Designing a minibinder for a putative nucleic acid-binding protein

A tryptophan near the end of the target chain marks one edge of this binding site, which runs across a strand region and onto a helical face. The target is a putative nucleic acid-binding protein from Armatimonas rosea, possibly just one domain of it. All structures and binding effects here are computed, not measured.

Target sequence: MAQRIMANTESIFLSTVVVREILRGAMASISEAEGNASRGKASLVQRYALLELVLARIQLFQILCYSDAAESLYQSWPKSLQRMGPNDCRIAASAVVTGITVVTRNTGDFSRIAEHEARLVFEDWASQPAAQ

Starting binder, 93 residues: NAARKSAFPSPANALIGWSAQNPKGGEKSPALLERLREKAKSSSPPVKFALYFFEFLEYLQELINRLDEGGDEEEIEEIFERLKEISRKMDEQ

That tryptophan is target Trp125. The binder pairs a short strand with the target's backbone and lays two helices alongside. Each variant is built on and compared with the reference, the best design so far. Replaced residues always belong to the binder, and the residues they touch belong to the target.

The first variant combines Asn13 to Tyr with Phe54 to Gln. The loop asparagine rests on target Phe13, and the helical phenylalanine covers Val103, Thr104 and Arg105. Binding is expected to decrease relative to the reference. The tyrosine adds contacts with Ser11 and Ile100, but the glutamine only grazes the old patch, so losing the ring is the likelier cause.

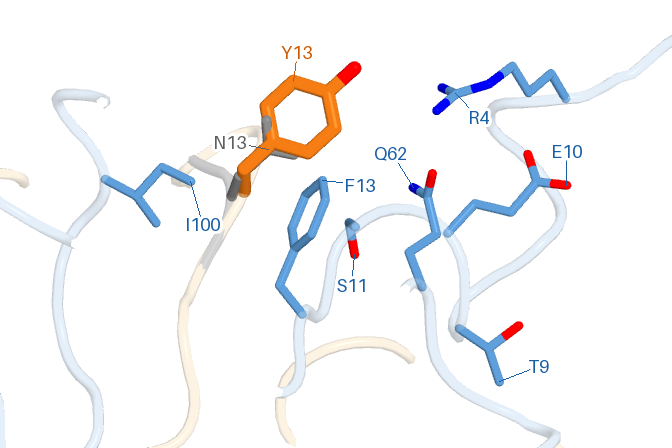
Asn13 to Tyr near target Ser11, Phe13 and Ile100, with the old side chain gray, the new one orange and target residues blue. Each close-up shows one of several predicted models, with close polar atoms joined by dashes; the description keeps to bonds found in a majority of the models.

Next come Leu15 to Phe, in a strand position surrounded by target residues including Phe13, Leu64 and Ile91, and Asp68 to Thr, at a salt bridge with Arg47. The variant is predicted to bind on par with the reference. The ring keeps the strand's hydrogen bonds and trades Leu14 and Ile91 for Thr98, Ile100 and Val102, while the threonine loses the salt bridge. The pocket seems to accept either hydrophobic shape.

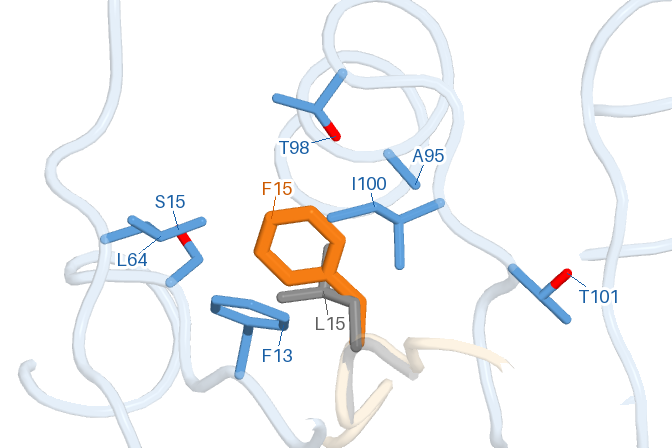
Leu15 to Phe among target Phe13, Leu64, Ala95 and Ile100.

Trp18 to Ile alters a loop residue lying on target Glu21 and Ile22, and Phe54 to Arg revisits the patch around Thr104. The predicted verdict is strongly destabilizing. The binder shifts, the isoleucine barely reaches Val18, and the arginine sits close to target Arg105. Charge repulsion and the loss of two broad rings probably compound each other.

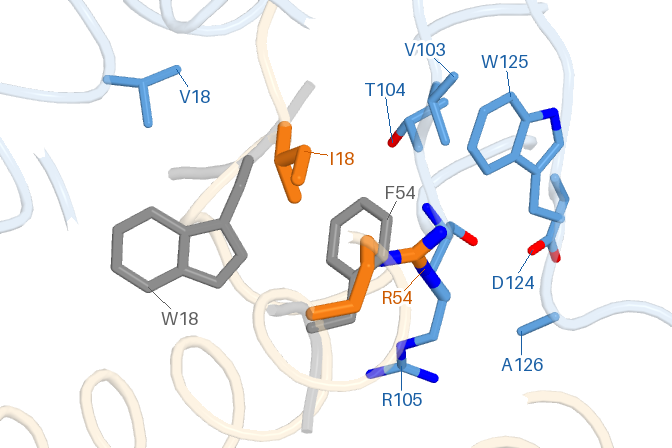
Phe54 to Arg and Trp18 to Ile, with target Val18, Val103, Thr104 and Arg105.

Ala12 to Tyr enlarges a loop residue that skims target Glu10 and Ser11, while Ser19 to Ala replaces a hydrogen-bond partner of Asp88. The modelled interface is plausibly as stable as before. The tyrosine reaches Trp125 and the alanine loses the hydrogen bond; the two effects may be small or may cancel.

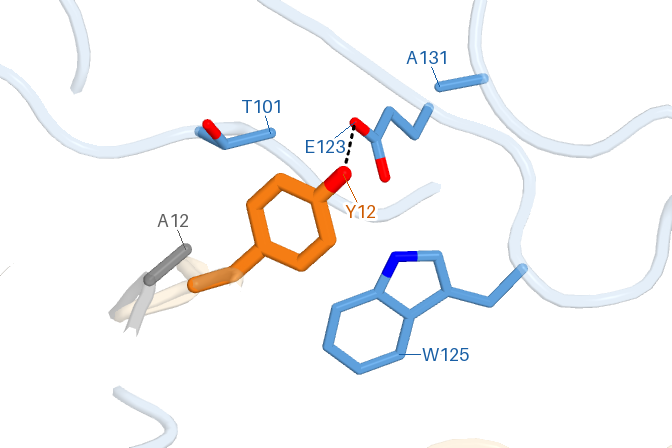
Ala12 to Tyr near target Thr101, Glu123 and Trp125.

Ser19 to Arg changes that same partner of target Asp88, together with Phe49 to Met, where the ring touches Ile12, Leu60 and Phe61. Binding is expected to increase, and both replacements enter the reference. The arginine forms salt bridges with Asp88 and Asp109, and the methionine keeps Leu60 and Phe61. A long cation suits two neighboring acids and is the likely source of the gain, though it is not tested alone.

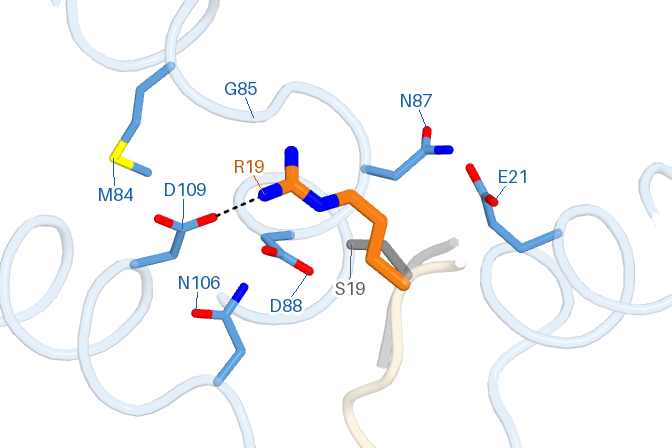
Ser19 to Arg near target Asp88 and Asp109.

Phe56 to Arg replaces a ring lying on target Leu53, Val54 and Arg57, and Asp68 to Glu lengthens an acid that now sits near Glu32. Binding is predicted to be far weaker. No reliable bound arrangement emerges, so there are no new contacts to read. A positive charge on a hydrophobic patch beside Arg57 is a reasonable suspect, but the glutamate may contribute.

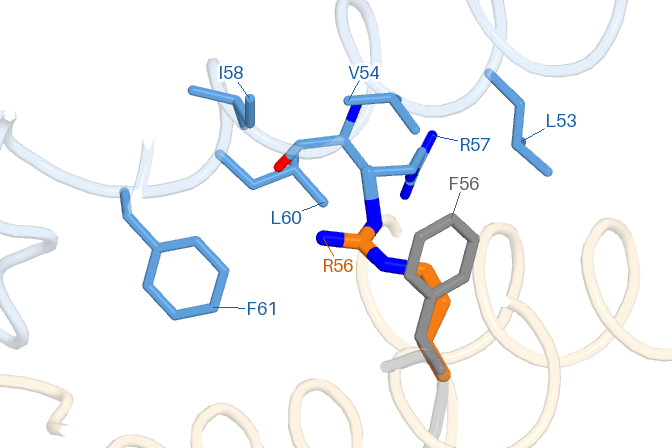
Phe56 to Arg with target Leu53, Val54 and Arg57.

Phe53 to Leu and Leu63 to Phe exchange side chains along the binder's second helix. The original phenylalanine touches target Leu14, Ile22 and Phe61, and the leucine touches Leu50. The computed verdict is neutral. Leu53 of the binder retains only Phe61, while the new ring adds Gln46. Both positions stay hydrophobic, which may be enough.

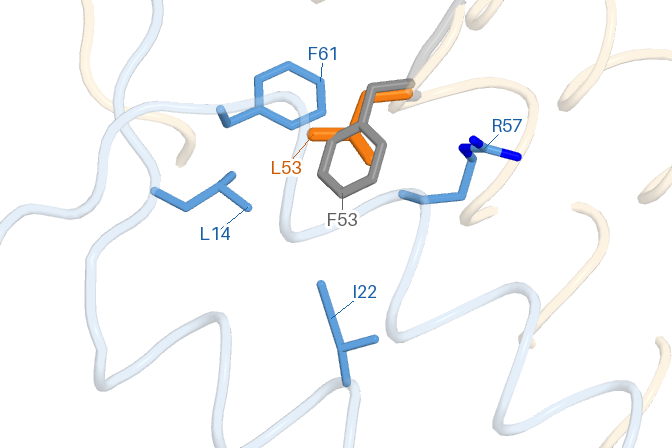
Phe53 to Leu among target Leu14, Ile22 and Phe61.

Ala50 to Val and Leu67 to Trp enlarge two residues on that helix, which rest on target Trp125 and Arg47 respectively. The modelled interface is plausibly more stable, and both replacements are carried forward. The valine adds Ile12, and the tryptophan spreads across Ser29, Gln46, Arg47 and Leu50, with a backbone hydrogen bond to Arg39. Each appears to fill spare room, and their shares of the gain cannot be separated.

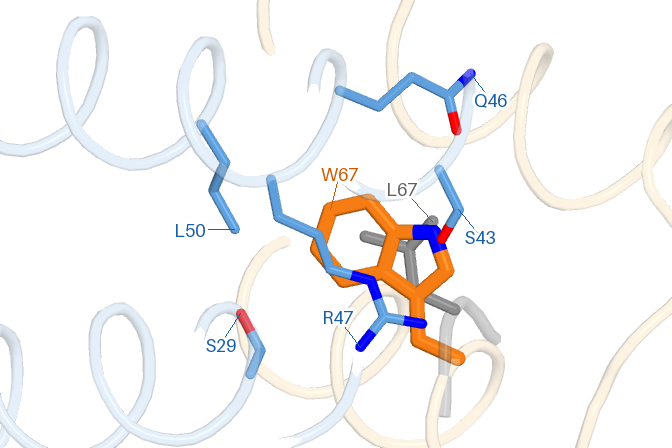
Leu67 to Trp with target Ser29, Gln46, Arg47 and Leu50.

Lys5 to Arg changes a loop residue with no lasting target contact, and Ile64 to Leu reshapes one over target Gly25. Binding is expected to stay level with the reference. The arginine also stays clear and the leucine still covers Gly25, as one might expect of such conservative replacements.

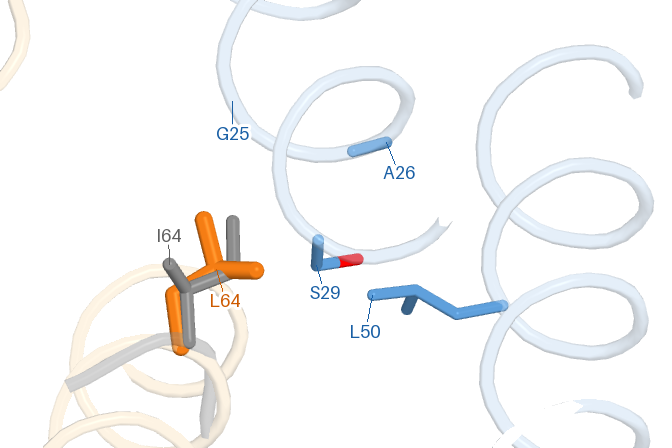
Ile64 to Leu near target Gly25, Ala26 and Ser29.

Leu51 to Trp alters a contact with target Trp125 and Ala126, alongside Lys84 to Val, where the lysine only brushes Leu53. The variant is predicted to bind more weakly. The tryptophan keeps Trp125 but loses Ala126, and binder Leu32 leaves Arg105. The large ring may fit poorly here, or valine, a weak helix former, may unsettle the third helix.

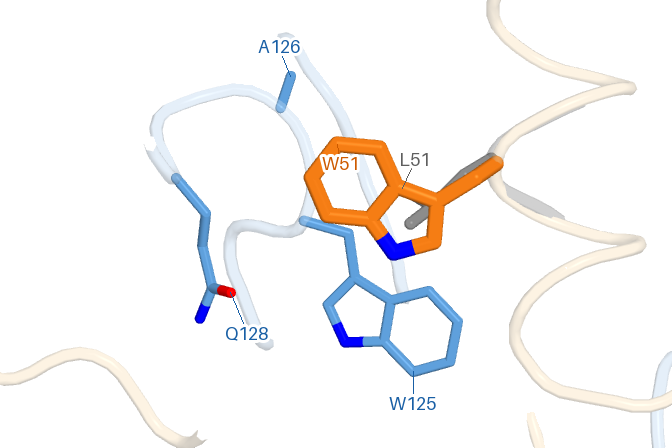
Leu51 to Trp beside target Trp125, Ala126 and Gln128.

Ile16 to Leu changes a strand residue touching target Ile12, Leu14 and Phe61, and Phe80 to Asp replaces a ring on Gln46, Ala49 and Leu50. The predicted effect on binding is neutral. The leucine preserves the strand pairing and swaps Phe61 for Val103, while the aspartate makes no steady contact. Despite its several contacts, Phe80 apparently contributes little.

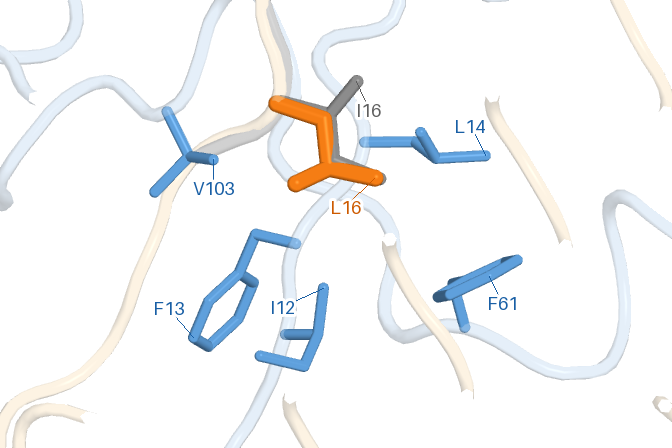
Ile16 to Leu among target Ile12, Leu14, Phe61 and Val103.

Arg4 to Tyr and Glu77 to Met involve residues that just graze target Val121 and Gln46. The modelled interface is plausibly as stable as before. The tyrosine has no steady partner and the methionine still only skims Gln46, so both probably lie too far out to matter.

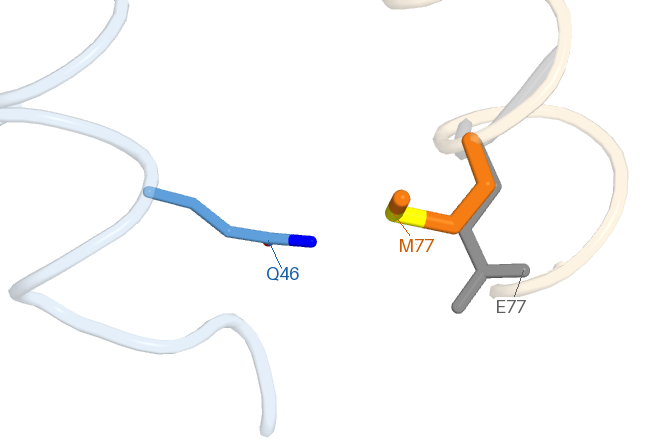
Glu77 to Met near target Gln46.

Leu63 to Pro changes a helical contact with target Leu50, and Glu73 to Met changes a residue with no steady partner. Binding is expected to decrease. The proline still touches Leu50 and the methionine grazes Gln46, so these contacts explain little. Proline lacks the backbone NH that a helix needs, which makes strain in the binder a likely reason.

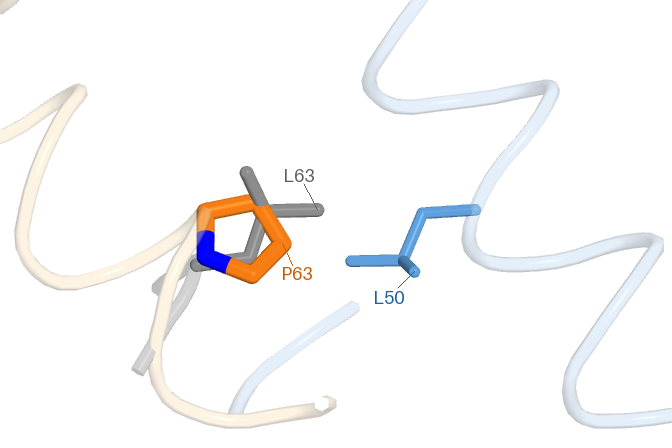
Leu63 to Pro beside target Leu50.

Pro23 to Ile sits in a loop that offers the target no steady contact at this position, and Phe80 to His returns to the ring on Gln46, Ala49 and Leu50. Predicted binding is on par with the reference. Neither new residue holds a contact, and binder Asp68 regains its salt bridge with Arg47. Phe80 again looks dispensable.

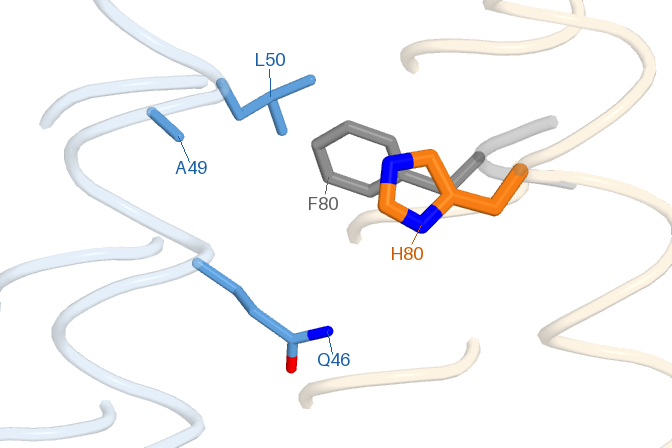
Phe80 to His near target Gln46, Ala49 and Leu50.

Leu60 to Gln and Leu63 to Ile change two binder leucines on target Leu50, the first of which also touches Val54. The computed verdict is neutral. The glutamine keeps both contacts and hydrogen-bonds to the backbone of Ile22, while the isoleucine pulls back. A polar group is probably tolerated here because it finds a partner.

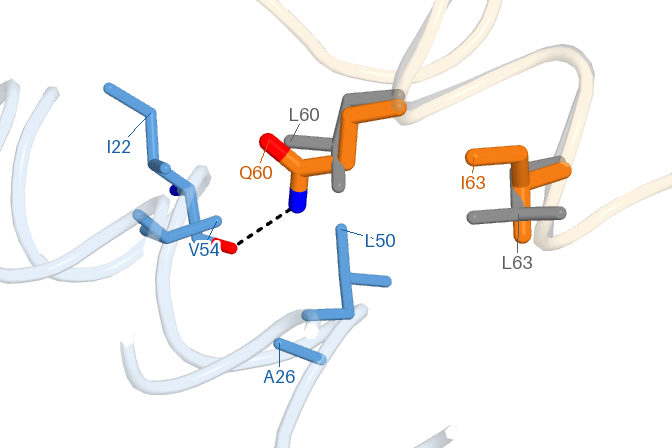
Leu60 to Gln and Leu63 to Ile, with target Ile22, Leu50 and Val54.

Ala14 to Val enlarges a strand residue that touches target Trp125 and pairs with Ser11 and Phe13; Ser87 to Ala trims a neighbor of Arg57. The modelled interface is plausibly just as stable. The valine adds Ile12 and Val103 without evident benefit. The alanine keeps the hydrogen bond to Arg57, which comes from the backbone and needs no hydroxyl.

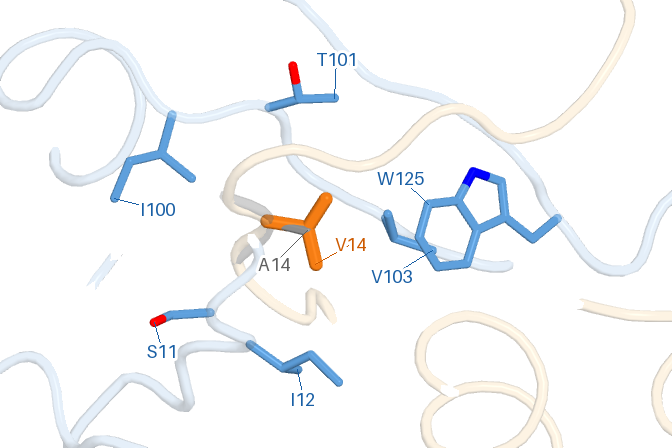
Ala14 to Val among target Ile12, Val103 and Trp125.

Gly17 to Ala adds a methyl where the binder's backbone bonds to target Val103 and Thr104, and Ser87 to Ala is repeated beside Arg57. Binding is expected to stay level. Ala17 touches Ile91 and Phe110 but loses the bond to Thr104, possibly an even trade, and Ala87 keeps its contacts.

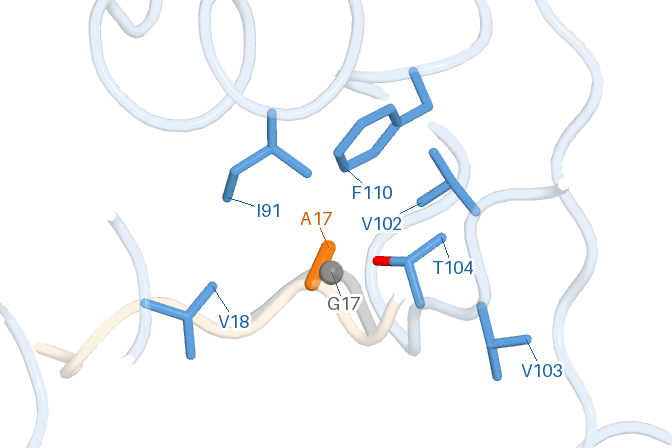
Gly17 to Ala near target Ile91, Val103, Thr104 and Phe110.

Phe54 to Gln, over target Val103, Thr104 and Arg105, is now paired with Leu57 to Phe, over Ile22. The variant is predicted to bind more weakly. The new ring keeps Ile22, but the glutamine makes only glancing contact, and binder Arg19 loses its bridge to Asp88. Every variant lacking Phe54 has fared worse, which implicates that ring even though it is never replaced alone.

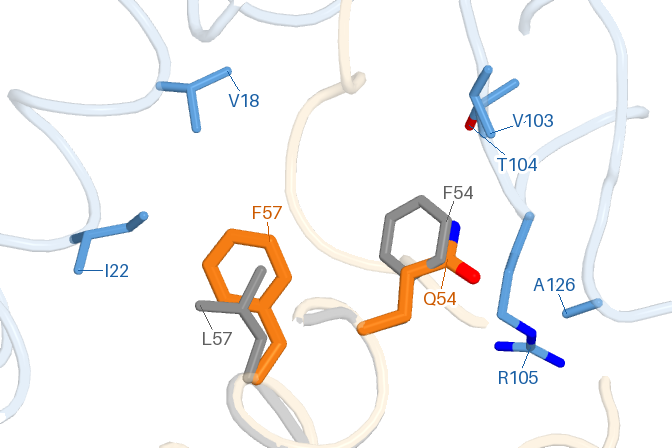
Phe54 to Gln and Leu57 to Phe, with target Ile22, Val103, Thr104 and Arg105.

Phe53 to Met changes the contact with target Leu14, Ile22 and Phe61, and Ile64 to Leu again changes the one with Gly25. The predicted verdict is neutral. The methionine touches Arg57 and Phe61, and the leucine stays on Gly25. As with leucine at position 53, a hydrophobic chain that reaches Phe61 seems sufficient.

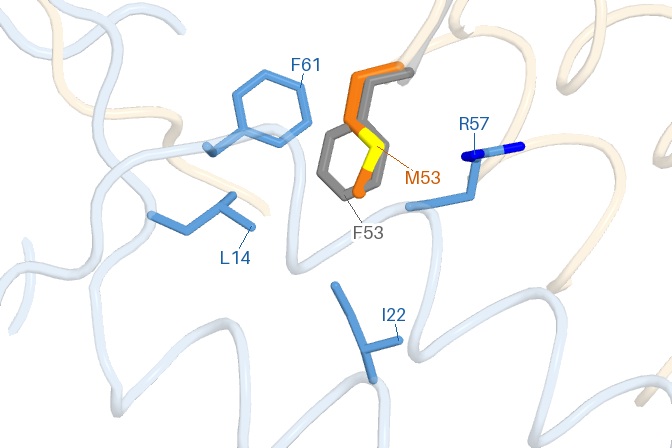
Phe53 to Met with target Leu14, Ile22, Arg57 and Phe61.

The best design overall carries Ser19 to Arg, Phe49 to Met, Ala50 to Val and Leu67 to Trp. It is predicted to bind better than the starting design, with a confidently modelled interface.

Final binder: NAARKSAFPSPANALIGWRAQNPKGGEKSPALLERLREKAKSSSPPVKMVLYFFEFLEYLQELINRWDEGGDEEEIEEIFERLKEISRKMDEQ

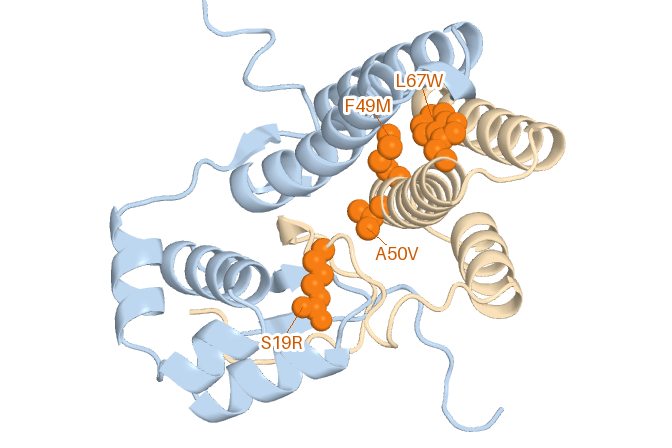
The final complex, with the target pale blue, the binder pale orange and the side chains that differ from the start as orange spheres.

For this target, the predictions favor a binder strand at positions 14 to 16 that pairs with the target's backbone, with hydrophobic side chains at 15 and 16. They favor arginine at 19 facing target Asp88 and Asp109, valine at 50 against Ile12 and Trp125, and tryptophan at 67 across Ser29, Gln46, Arg47 and Leu50. The rings of binder Phe54, and less certainly Trp18 and Phe56, appear worth keeping. Binder positions 49, 53 and 64 accept more than one hydrophobic side chain, and 80 tolerates polar ones.

The predictions disfavor glutamine at binder position 54, positive charges at 54 or 56 beside target Arg105 and Arg57, proline within the second helix, and possibly a bulky ring at 51. Because replacements come in pairs, each of these preferences remains an inference.